# A nanobody against Escherichia coli NrdI

NrdI is a small flavoprotein associated with ribonucleotide reductase, and the target here came from Escherichia coli O7:K1.

Target sequence: MSQLVYFSSSSENTQRFIERLGLPAVRIPLNERERIQVDEPYILIVPSYGGGGTTGAVPRQVIRFLNDEHNRALLRGVIASGNRNFGEAYGRAGDVIARKCGVPWLYRFELMGTQSDIENVRKGVTEFWQRQPQNA

Starting nanobody: EVQLLESGGGEVQPGGSLRLSCAASGFTISSYEMHWYRQAPGKQREWVSTIYTSGDTNYAESVKGRFTISRDNAKNTLYLQMSSLRAEDTAVYYCARGDESNNFPSVWGQGTLVTVKP

Here is the predicted structure of the unmutated complex.
Amino acid sequence: MSQLVYFSSSSENTQRFIERLGLPAVRIPLNERERIQVDEPYILIVPSYGGGGTTGAVPRQVIRFLNDEHNRALLRGVIASGNRNFGEAYGRAGDVIARKCGVPWLYRFELMGTQSDIENVRKGVTEFWQRQPQNA
Amino acid sequence: EVQLLESGGGEVQPGGSLRLSCAASGFTISSYEMHWYRQAPGKQREWVSTIYTSGDTNYAESVKGRFTISRDNAKNTLYLQMSSLRAEDTAVYYCARGDESNNFPSVWGQGTLVTVKP
Repeated sequence: MSQLVYFSSSSENTQRFIERLGLPAVRIPLNERERIQVDEPYILIVPSYGGGGTTGAVPRQVIRFLNDEHNRALLRGVIASGNRNFGEAYGRAGDVIARKCGVPWLYRFELMGTQSDIENVRKGVTEFWQRQPQNA
Repeated sequence: EVQLLESGGGEVQPGGSLRLSCAASGFTISSYEMHWYRQAPGKQREWVSTIYTSGDTNYAESVKGRFTISRDNAKNTLYLQMSSLRAEDTAVYYCARGDESNNFPSVWGQGTLVTVKP
């Protein structure tokens, strides 16, 4: 079964999305001094920071998590949330991570996501892993 | 019905080049996020590249600088220009379709085999 890894700010919007999604997920800690390592391939779900600019879009906790080469090697895709009030920059953390880590930007949604977003992501994540070979 | 058909695979020497094509039917290719994936024997399918509706592109780290994704909207065809090919590029290559907000691949082609001989 695929693993989800996520970060949620103190606003807890991403946390609420994860709870509604109903899939097993590992949270990247808010405390920047705490570190985690994952041991399975995963999809990352993150909020975007910043007011539509390029600087600071990716939360520092996510940057630290991905700077660990072990964690980065297991990343298979990114899902990002944002706010459409930032126009074409909405969900920019997803674009930054996808380009820097060489993985696909699989989905984007606003804030806590709509029911349609929940359904789309649940289906997409489940099917994404079901299409992978069992053994190399 | 919605279909994707890849072609252009074959055998090539290391350092060689190939261009893969993906003919789309049943939808307009420029209205969708389009992807290339590949799968080597016994390995997981891996993402290679995406072209977004805007025309912007992104690549897996392993292929950056060697592969170029493009499309010809008049022919409704997606392309992957591959150069500086290596043995590890040997795989079946698939094109796949996504959407602006939803890029989980929902439609796949049958694939075309690329073999890079040692």

The site ran from the target helix bearing Ala98 and Arg99, through the loop from Gly102 to Leu106, into the strand containing Tyr107 and Arg108. It also took in Ile79, the last helix and the tail beyond it. The binder met this surface with its framework and two variable loops, CDR2 and CDR3. Numbering is sequential along each chain and follows no antibody scheme.

All structures and binding changes described here were computed, not observed. Each mutant was built on the best design so far, called the baseline, and compared with it.

## Leucine in place of Ser101

Ser101, in the binder's CDR3, shared a backbone hydrogen bond with target Arg108. Introduced into the binder, leucine severely compromised predicted affinity. The mutant could not be placed reliably on the target, which left the cause unclear, and serine stayed.

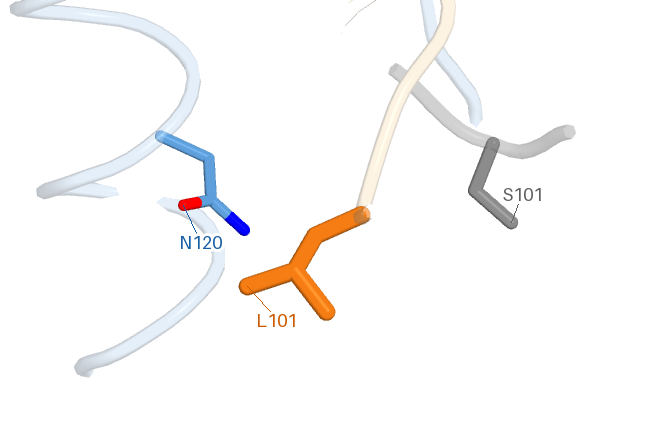
Leucine (orange) in place of Ser101 (gray), with target Asn120 (blue) and the old binder laid onto the new pose. In every panel, a dashed line is a polar contact in that particular model; the text goes by what most predictions agree on, which may be fewer bonds.

## Valine in place of Ile29, asparagine in place of Glu33, glycine in place of Ser101

The binder's CDR1 residues Ile29 and Glu33 had no persistent target contact, while Ser101 bonded to the backbone of target Arg108. Predicted affinity after these mutations stood above that of the baseline, and all three were carried forward.

Gly101 kept the backbone bond, and Val29 and Asn33 stayed out of the interface. Framework Gln39 and Gly42 gained hydrogen bonds to target Arg131. No single mutation could be credited.

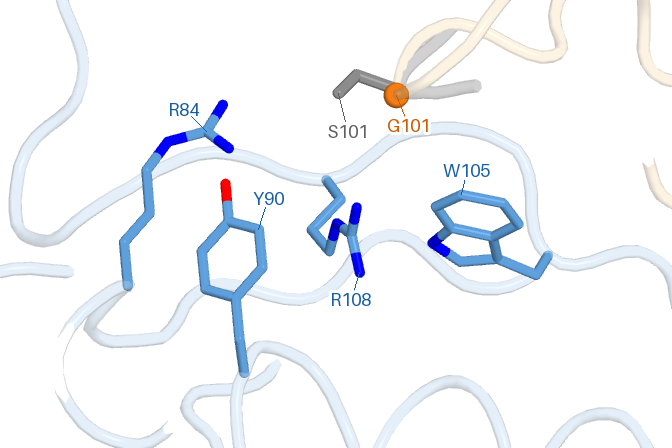
Glycine in place of Ser101, with target Arg84, Tyr90, Trp105 and Arg108.

## Tyrosine in place of Asn58, valine in place of Asn103, lysine in place of Phe104

In CDR2, Asn58 hydrogen-bonded to the backbone of target Ala98. In CDR3, Asn103 bonded to the backbones of target Trp105 and Leu106, while Phe104 lay against target Ile79, Leu106, Tyr107, Gly124, Val125 and Phe128.

The computed consequence was greatly weakened binding, with no dependable model of the complex. Burying a charged lysine in a hydrophobic pocket was a plausible cause, although the other mutations may have contributed.

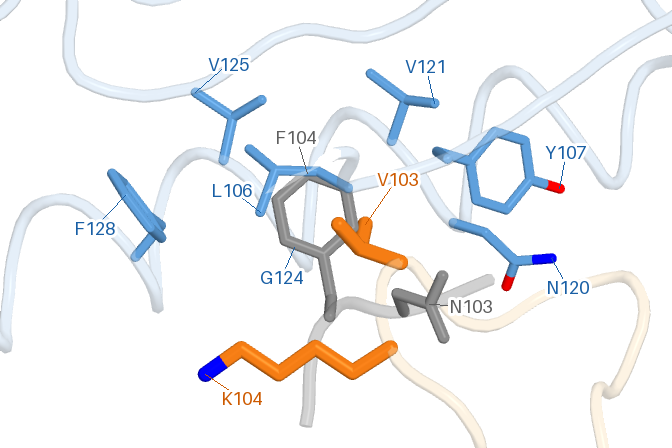
Lysine in place of Phe104 and valine in place of Asn103, with target Leu106, Tyr107, Val125 and Phe128.

## Tryptophan in place of Phe104

Besides occupying that pocket, the binder's Phe104 shared a backbone hydrogen bond with target Leu106. With tryptophan, modelled affinity showed a steep decline from the baseline, and no convincing arrangement emerged. Aromatic character was apparently not enough, perhaps because the larger indole ring did not fit.

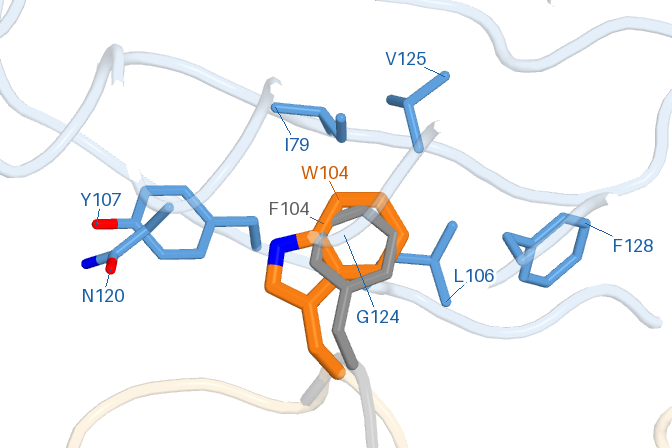
Tryptophan in place of Phe104, with target Ile79, Leu106, Tyr107, Val125 and Phe128.

## Glutamate in place of Tyr59

Tyr59, in CDR2, only grazed target Gly102. Introducing glutamate conserved predicted affinity, and the baseline was retained.

Glu59 was equally peripheral. Binder Trp108 gained a backbone bond with target Gln134, while the Gln39 and Gly42 bonds to target Arg131 disappeared, as did the packing of binder Arg45 against target Pro133. The framework seemed able to exchange contacts at little cost.

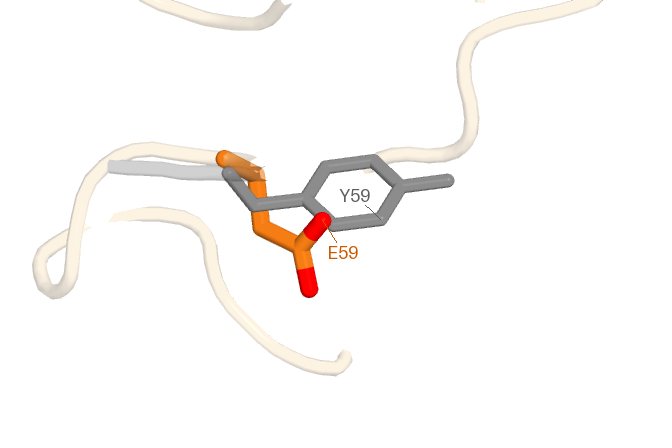
Glutamate in place of Tyr59, with no target residue near enough to be drawn.

## Leucine in place of Asn103

The binder's Asn103 rested against target Leu106 and bonded to the backbone there and at Trp105. Expected affinity with leucine stood below that of the baseline, so asparagine stayed.

The binder shifted, and Leu103 met target Ile79, Leu106, Tyr107, Val121 and Gly124, largely the pocket used by Phe104. Framework contacts from Gln39, Gly42 and Arg45 gave way to new ones from Gln44. A second hydrophobic residue may have competed for the pocket and pulled this version of the loop out of register.

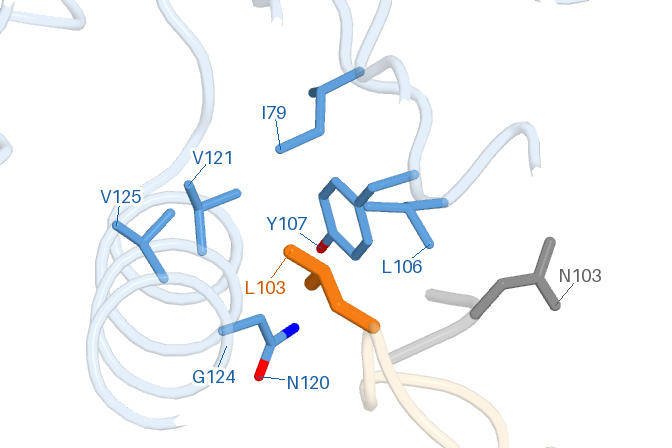
Leucine in place of Asn103, with target Ile79, Leu106, Tyr107, Val121 and Gly124.

## Serine in place of Gly98

Gly98, early in CDR3, made no lasting contact with the target. The predicted consequence of serine was strengthened binding, and this mutant became the baseline.

Ser98 had no steady target partner either, and the bond from binder Gly42 to target Arg131 was lost, so contacts did not explain the gain. Serine allows fewer backbone conformations than glycine and may have steadied the loop.

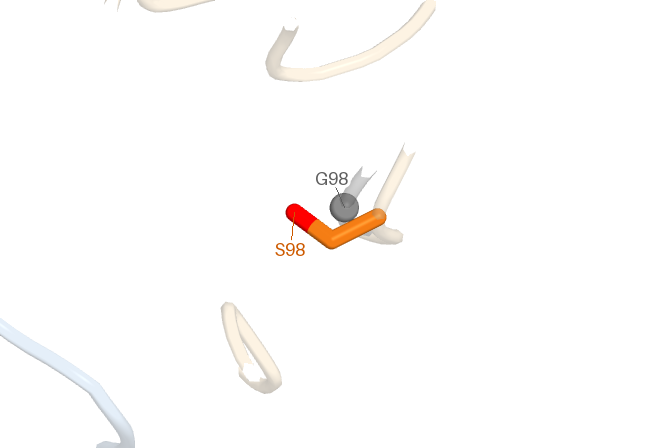
Serine in place of Gly98, with no target residue near enough to be drawn.

## Tyrosine in place of Gly101, phenylalanine in place of Asn103, threonine in place of Val107

Within CDR3, Gly101 bonded to target Arg108, Asn103 engaged target Trp105 and Leu106, and Val107 brushed target Asn135. Computed affinity showed no real departure from the baseline, and the mutations were not kept.

Tyr101 lay against target Tyr90 and Arg108, and Phe103 against target Trp105 and Leu106, each retaining its backbone pairing. Thr107 had no steady contact. Binder Gln44 and Tyr52 gained packing, but Asp56 lost its salt bridge to target Arg99. Large rings could thus be accommodated at 101 and 103, so bulk alone was unlikely to explain the earlier Leu101 result.

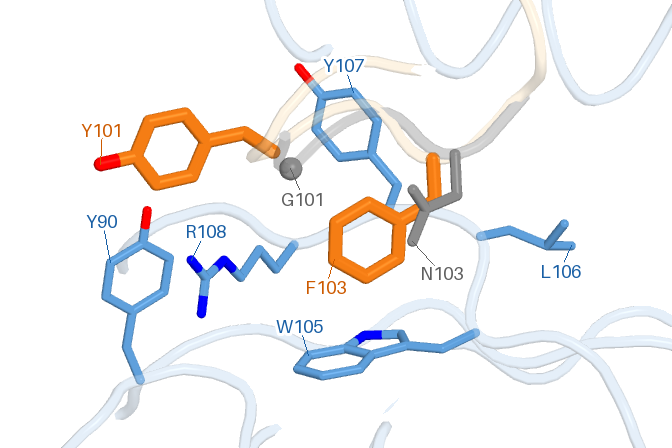
Phenylalanine in place of Asn103 and tyrosine in place of Gly101, with target Tyr90, Trp105, Leu106 and Arg108.

## Serine in place of Phe104

The binder's Phe104 sat between target Leu106, Tyr107 and the last helix. Introduced here, serine badly compromised predicted affinity, and the binding geometry became uncertain. A small polar side chain presumably left the hydrophobic pocket unfilled.

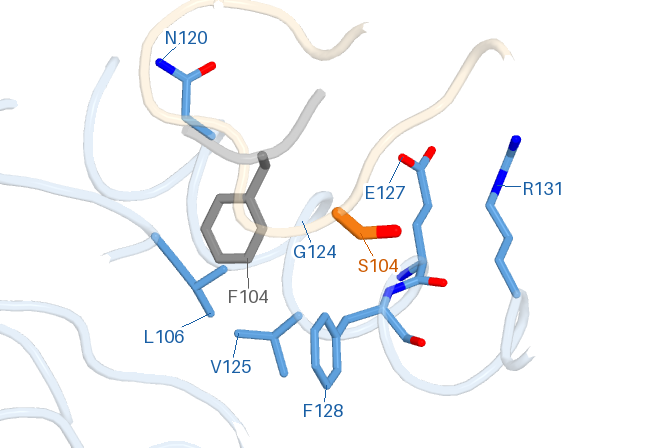
Serine in place of Phe104, with target Leu106, Gly124, Val125 and Phe128.

## Glycine in place of Glu100

Glu100, in CDR3, had formed a salt bridge with target Arg108 in the starting design, but had no stable contact in the current baseline. Modelled affinity with glycine stood above that of the baseline, and the mutation was carried forward.

Gly100 added no contact to account for this. It may have eased a turn in the loop or removed a charge that no longer had a steady partner.

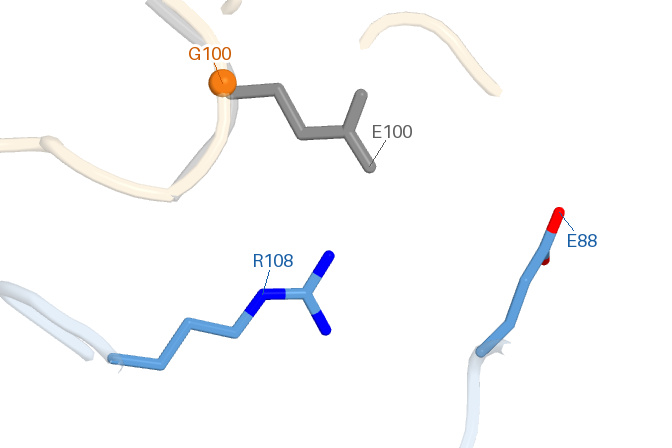
Glycine in place of Glu100, with target Glu88 and Arg108.

## Glycine in place of Ser98, asparagine in place of Gly101, proline in place of Asn103

The binder's Ser98 lacked a regular target contact, whereas Gly101 and Asn103 paired with the backbones of target Arg108 and Leu106, respectively. The expected consequence was much weaker binding, and no trustworthy complex was obtained. The mutant both reversed a favorable change and put proline into a hydrogen-bonded stretch, and these effects could not be separated.

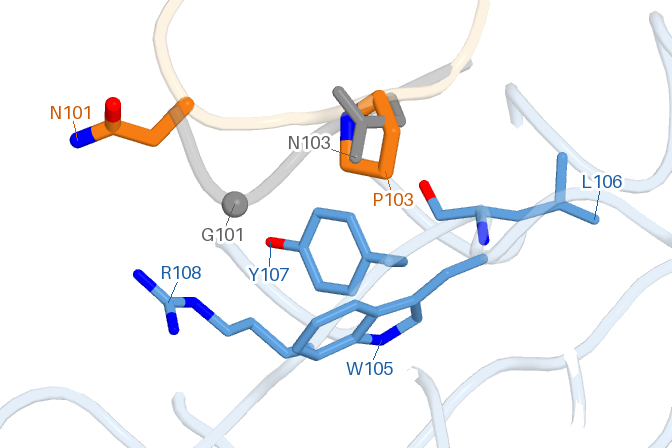
Proline in place of Asn103 and asparagine in place of Gly101, with target Trp105 through Arg108.

## Proline in place of Asn103

Here the binder's Asn103, the backbone partner of target Leu106, was changed alone. Predicted affinity showed a sharp decline from the baseline, with no well-defined binding mode. Proline lacks an amide hydrogen and constrains the chain, so it probably disrupted the backbone pairing. It could by itself have accounted for the preceding result.

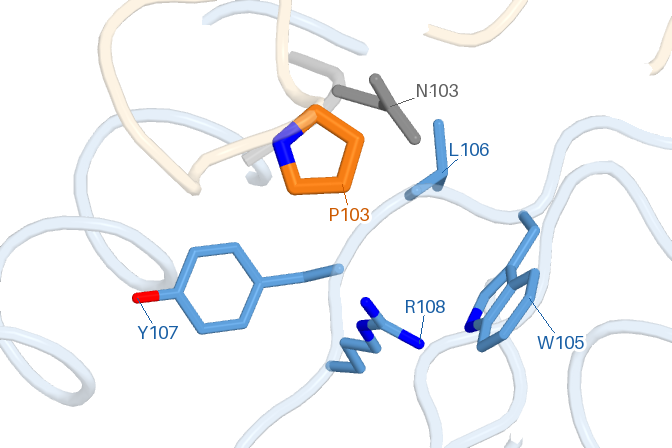
Proline in place of Asn103, with target Trp105 through Arg108.

## Isoleucine in place of Val29, asparagine in place of Gly101, proline in place of Asn103

The binder's Val29 had no steady target contact, while Gly101 and Asn103 held the target backbone at Arg108 and Leu106. Introduced together, the mutations severely compromised computed affinity, and placement was again unreliable. Proline was the likeliest cause, obscuring any effect of Ile29 or Asn101.

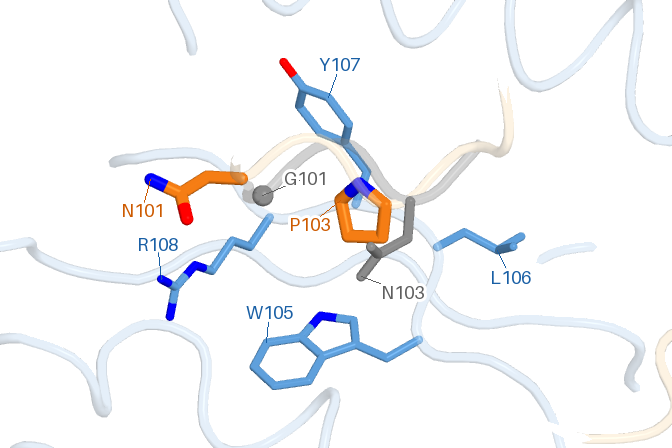
Proline in place of Asn103 and asparagine in place of Gly101, beside target Trp105, Leu106, Tyr107 and Arg108.

## Leucine in place of Asn103, alongside Ser98 and Gly100

The binder's Asn103 still bonded to target Trp105 and Leu106, but its loop now carried Ser98 and Gly100. Predicted affinity with leucine stood level with that of the baseline, which was retained.

This time Leu103 lay against target Trp105 and Leu106 and preserved the backbone pairing. Binder Gln39 bonded to target Gln132, and binder Arg45 to the backbone of target Arg131, bringing two positive charges close. The revised loop may have held its register better, making the same mutation tolerable.

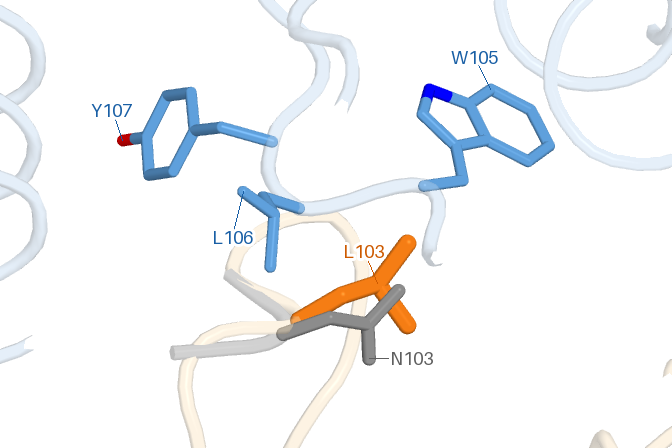
Leucine in place of Asn103, with target Trp105, Leu106 and Tyr107.

## Isoleucine in place of Tyr52

Tyr52, in CDR2, made only glancing contact with target Trp105. The modelled consequence of isoleucine was preserved binding, and the mutation was not adopted.

Ile52 remained marginal. Binder Arg45 gained bonds to the backbones of target Phe128 and Gln130, and Asn103 settled against target Trp105, while binder Gln44, Asn58 and Gly101 lost hydrogen bonds. Gains and losses may have cancelled.

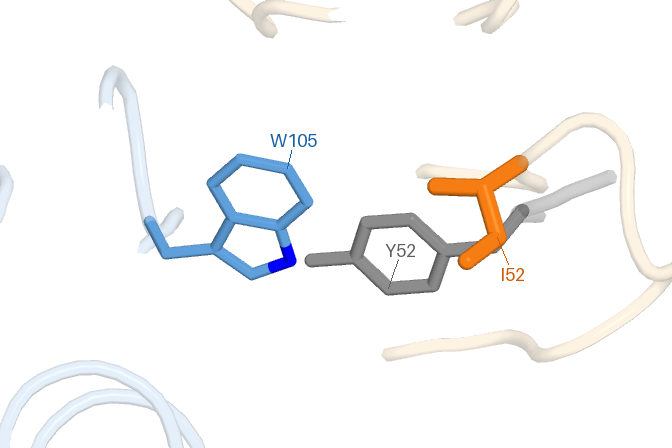
Isoleucine in place of Tyr52, with target Trp105.

## Glutamate in place of Asp56

Asp56, in CDR2, formed a salt bridge with target Arg99. With glutamate, expected affinity showed no appreciable departure from the baseline, and aspartate stayed.

The salt bridge survived, suggesting that the flexible arginine could accommodate either acid. Binder Arg45 and Gly109 gained contacts with the target's tail, while Gln44 lost its bond to target Trp129.

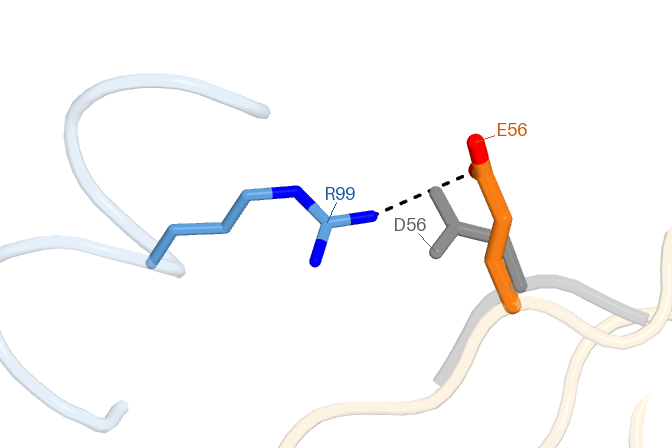
Glutamate in place of Asp56, with target Arg99.

## Glutamate in place of Thr57, valine in place of Phe104, tryptophan in place of Ser106

The backbones of binder Thr57 and Ser106 bonded to target Arg99 and Ala136, respectively, and Phe104 filled the hydrophobic pocket. Introduced together, the mutations greatly compromised predicted affinity and left no credible docking. Valine was probably too short to replace the ring, in keeping with the other mutants at 104, although its effect was not isolated.

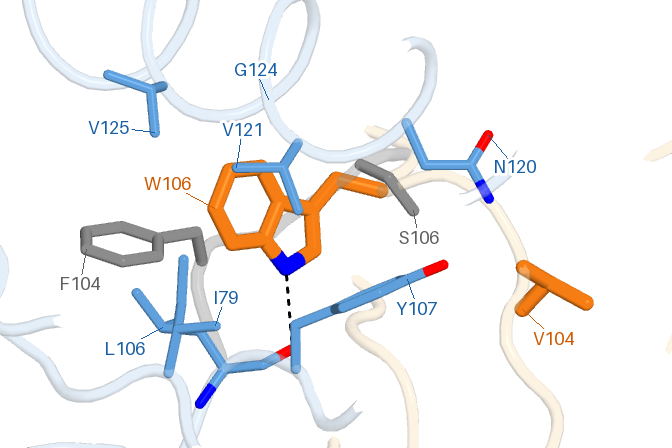
Valine in place of Phe104 and tryptophan in place of Ser106, with target Ile79, Leu106, Tyr107 and Val125 and the old binder laid onto the new pose.

## The resulting design

The best design was the one that gained glycine in place of Glu100, having already acquired Val29, Asn33, Ser98 and Gly101. Its predicted binding was far better than that of the starting nanobody, and its interface was modelled with confidence.

Final sequence: EVQLLESGGGEVQPGGSLRLSCAASGFTVSSYNMHWYRQAPGKQREWVSTIYTSGDTNYAESVKGRFTISRDNAKNTLYLQMSSLRAEDTAVYYCARSDGGNNFPSVWGQGTLVTVKP

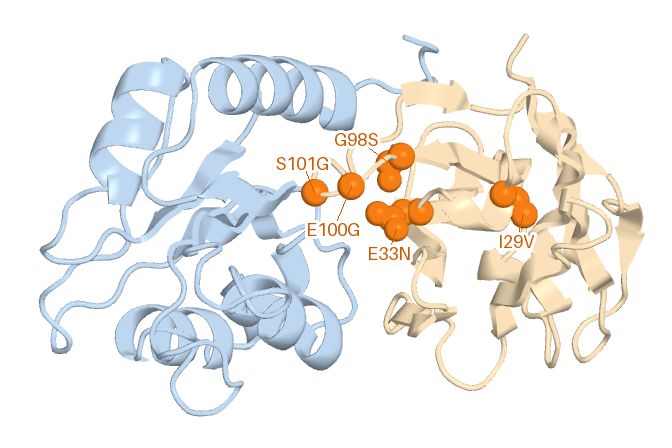
The whole final complex, with the target pale blue, the binder pale orange and side chains that differ from the start as orange spheres.

## What NrdI wants from a binder

The predictions favored a CDR3 that paired its backbone with target Leu106 and Arg108 and set Phe104 into the pocket beside the last helix. Phenylalanine was the only residue tried that suited this position. Binder position 103 accepted asparagine and, in some settings, leucine or phenylalanine, provided the backbone pairing survived.

Around this core, the favored models placed an acid at binder position 56 against target Arg99, with either aspartate or glutamate serving, supported by Thr57, Asn58 and Lys64. Framework Trp47 covered target Gly102 to Pro104, while Gln39, Gln44, Arg45, Tyr94 and Trp108 met the last helix and tail. Rearranging these outer contacts often made little difference.

The predicted gains came from residues with no steady side-chain contact, with serine at 98 and glycine at 100 each helping alone, possibly through loop shape. The predictions argued against proline at 103, leucine at 101 in the starting loop, and larger, smaller or charged replacements for Phe104.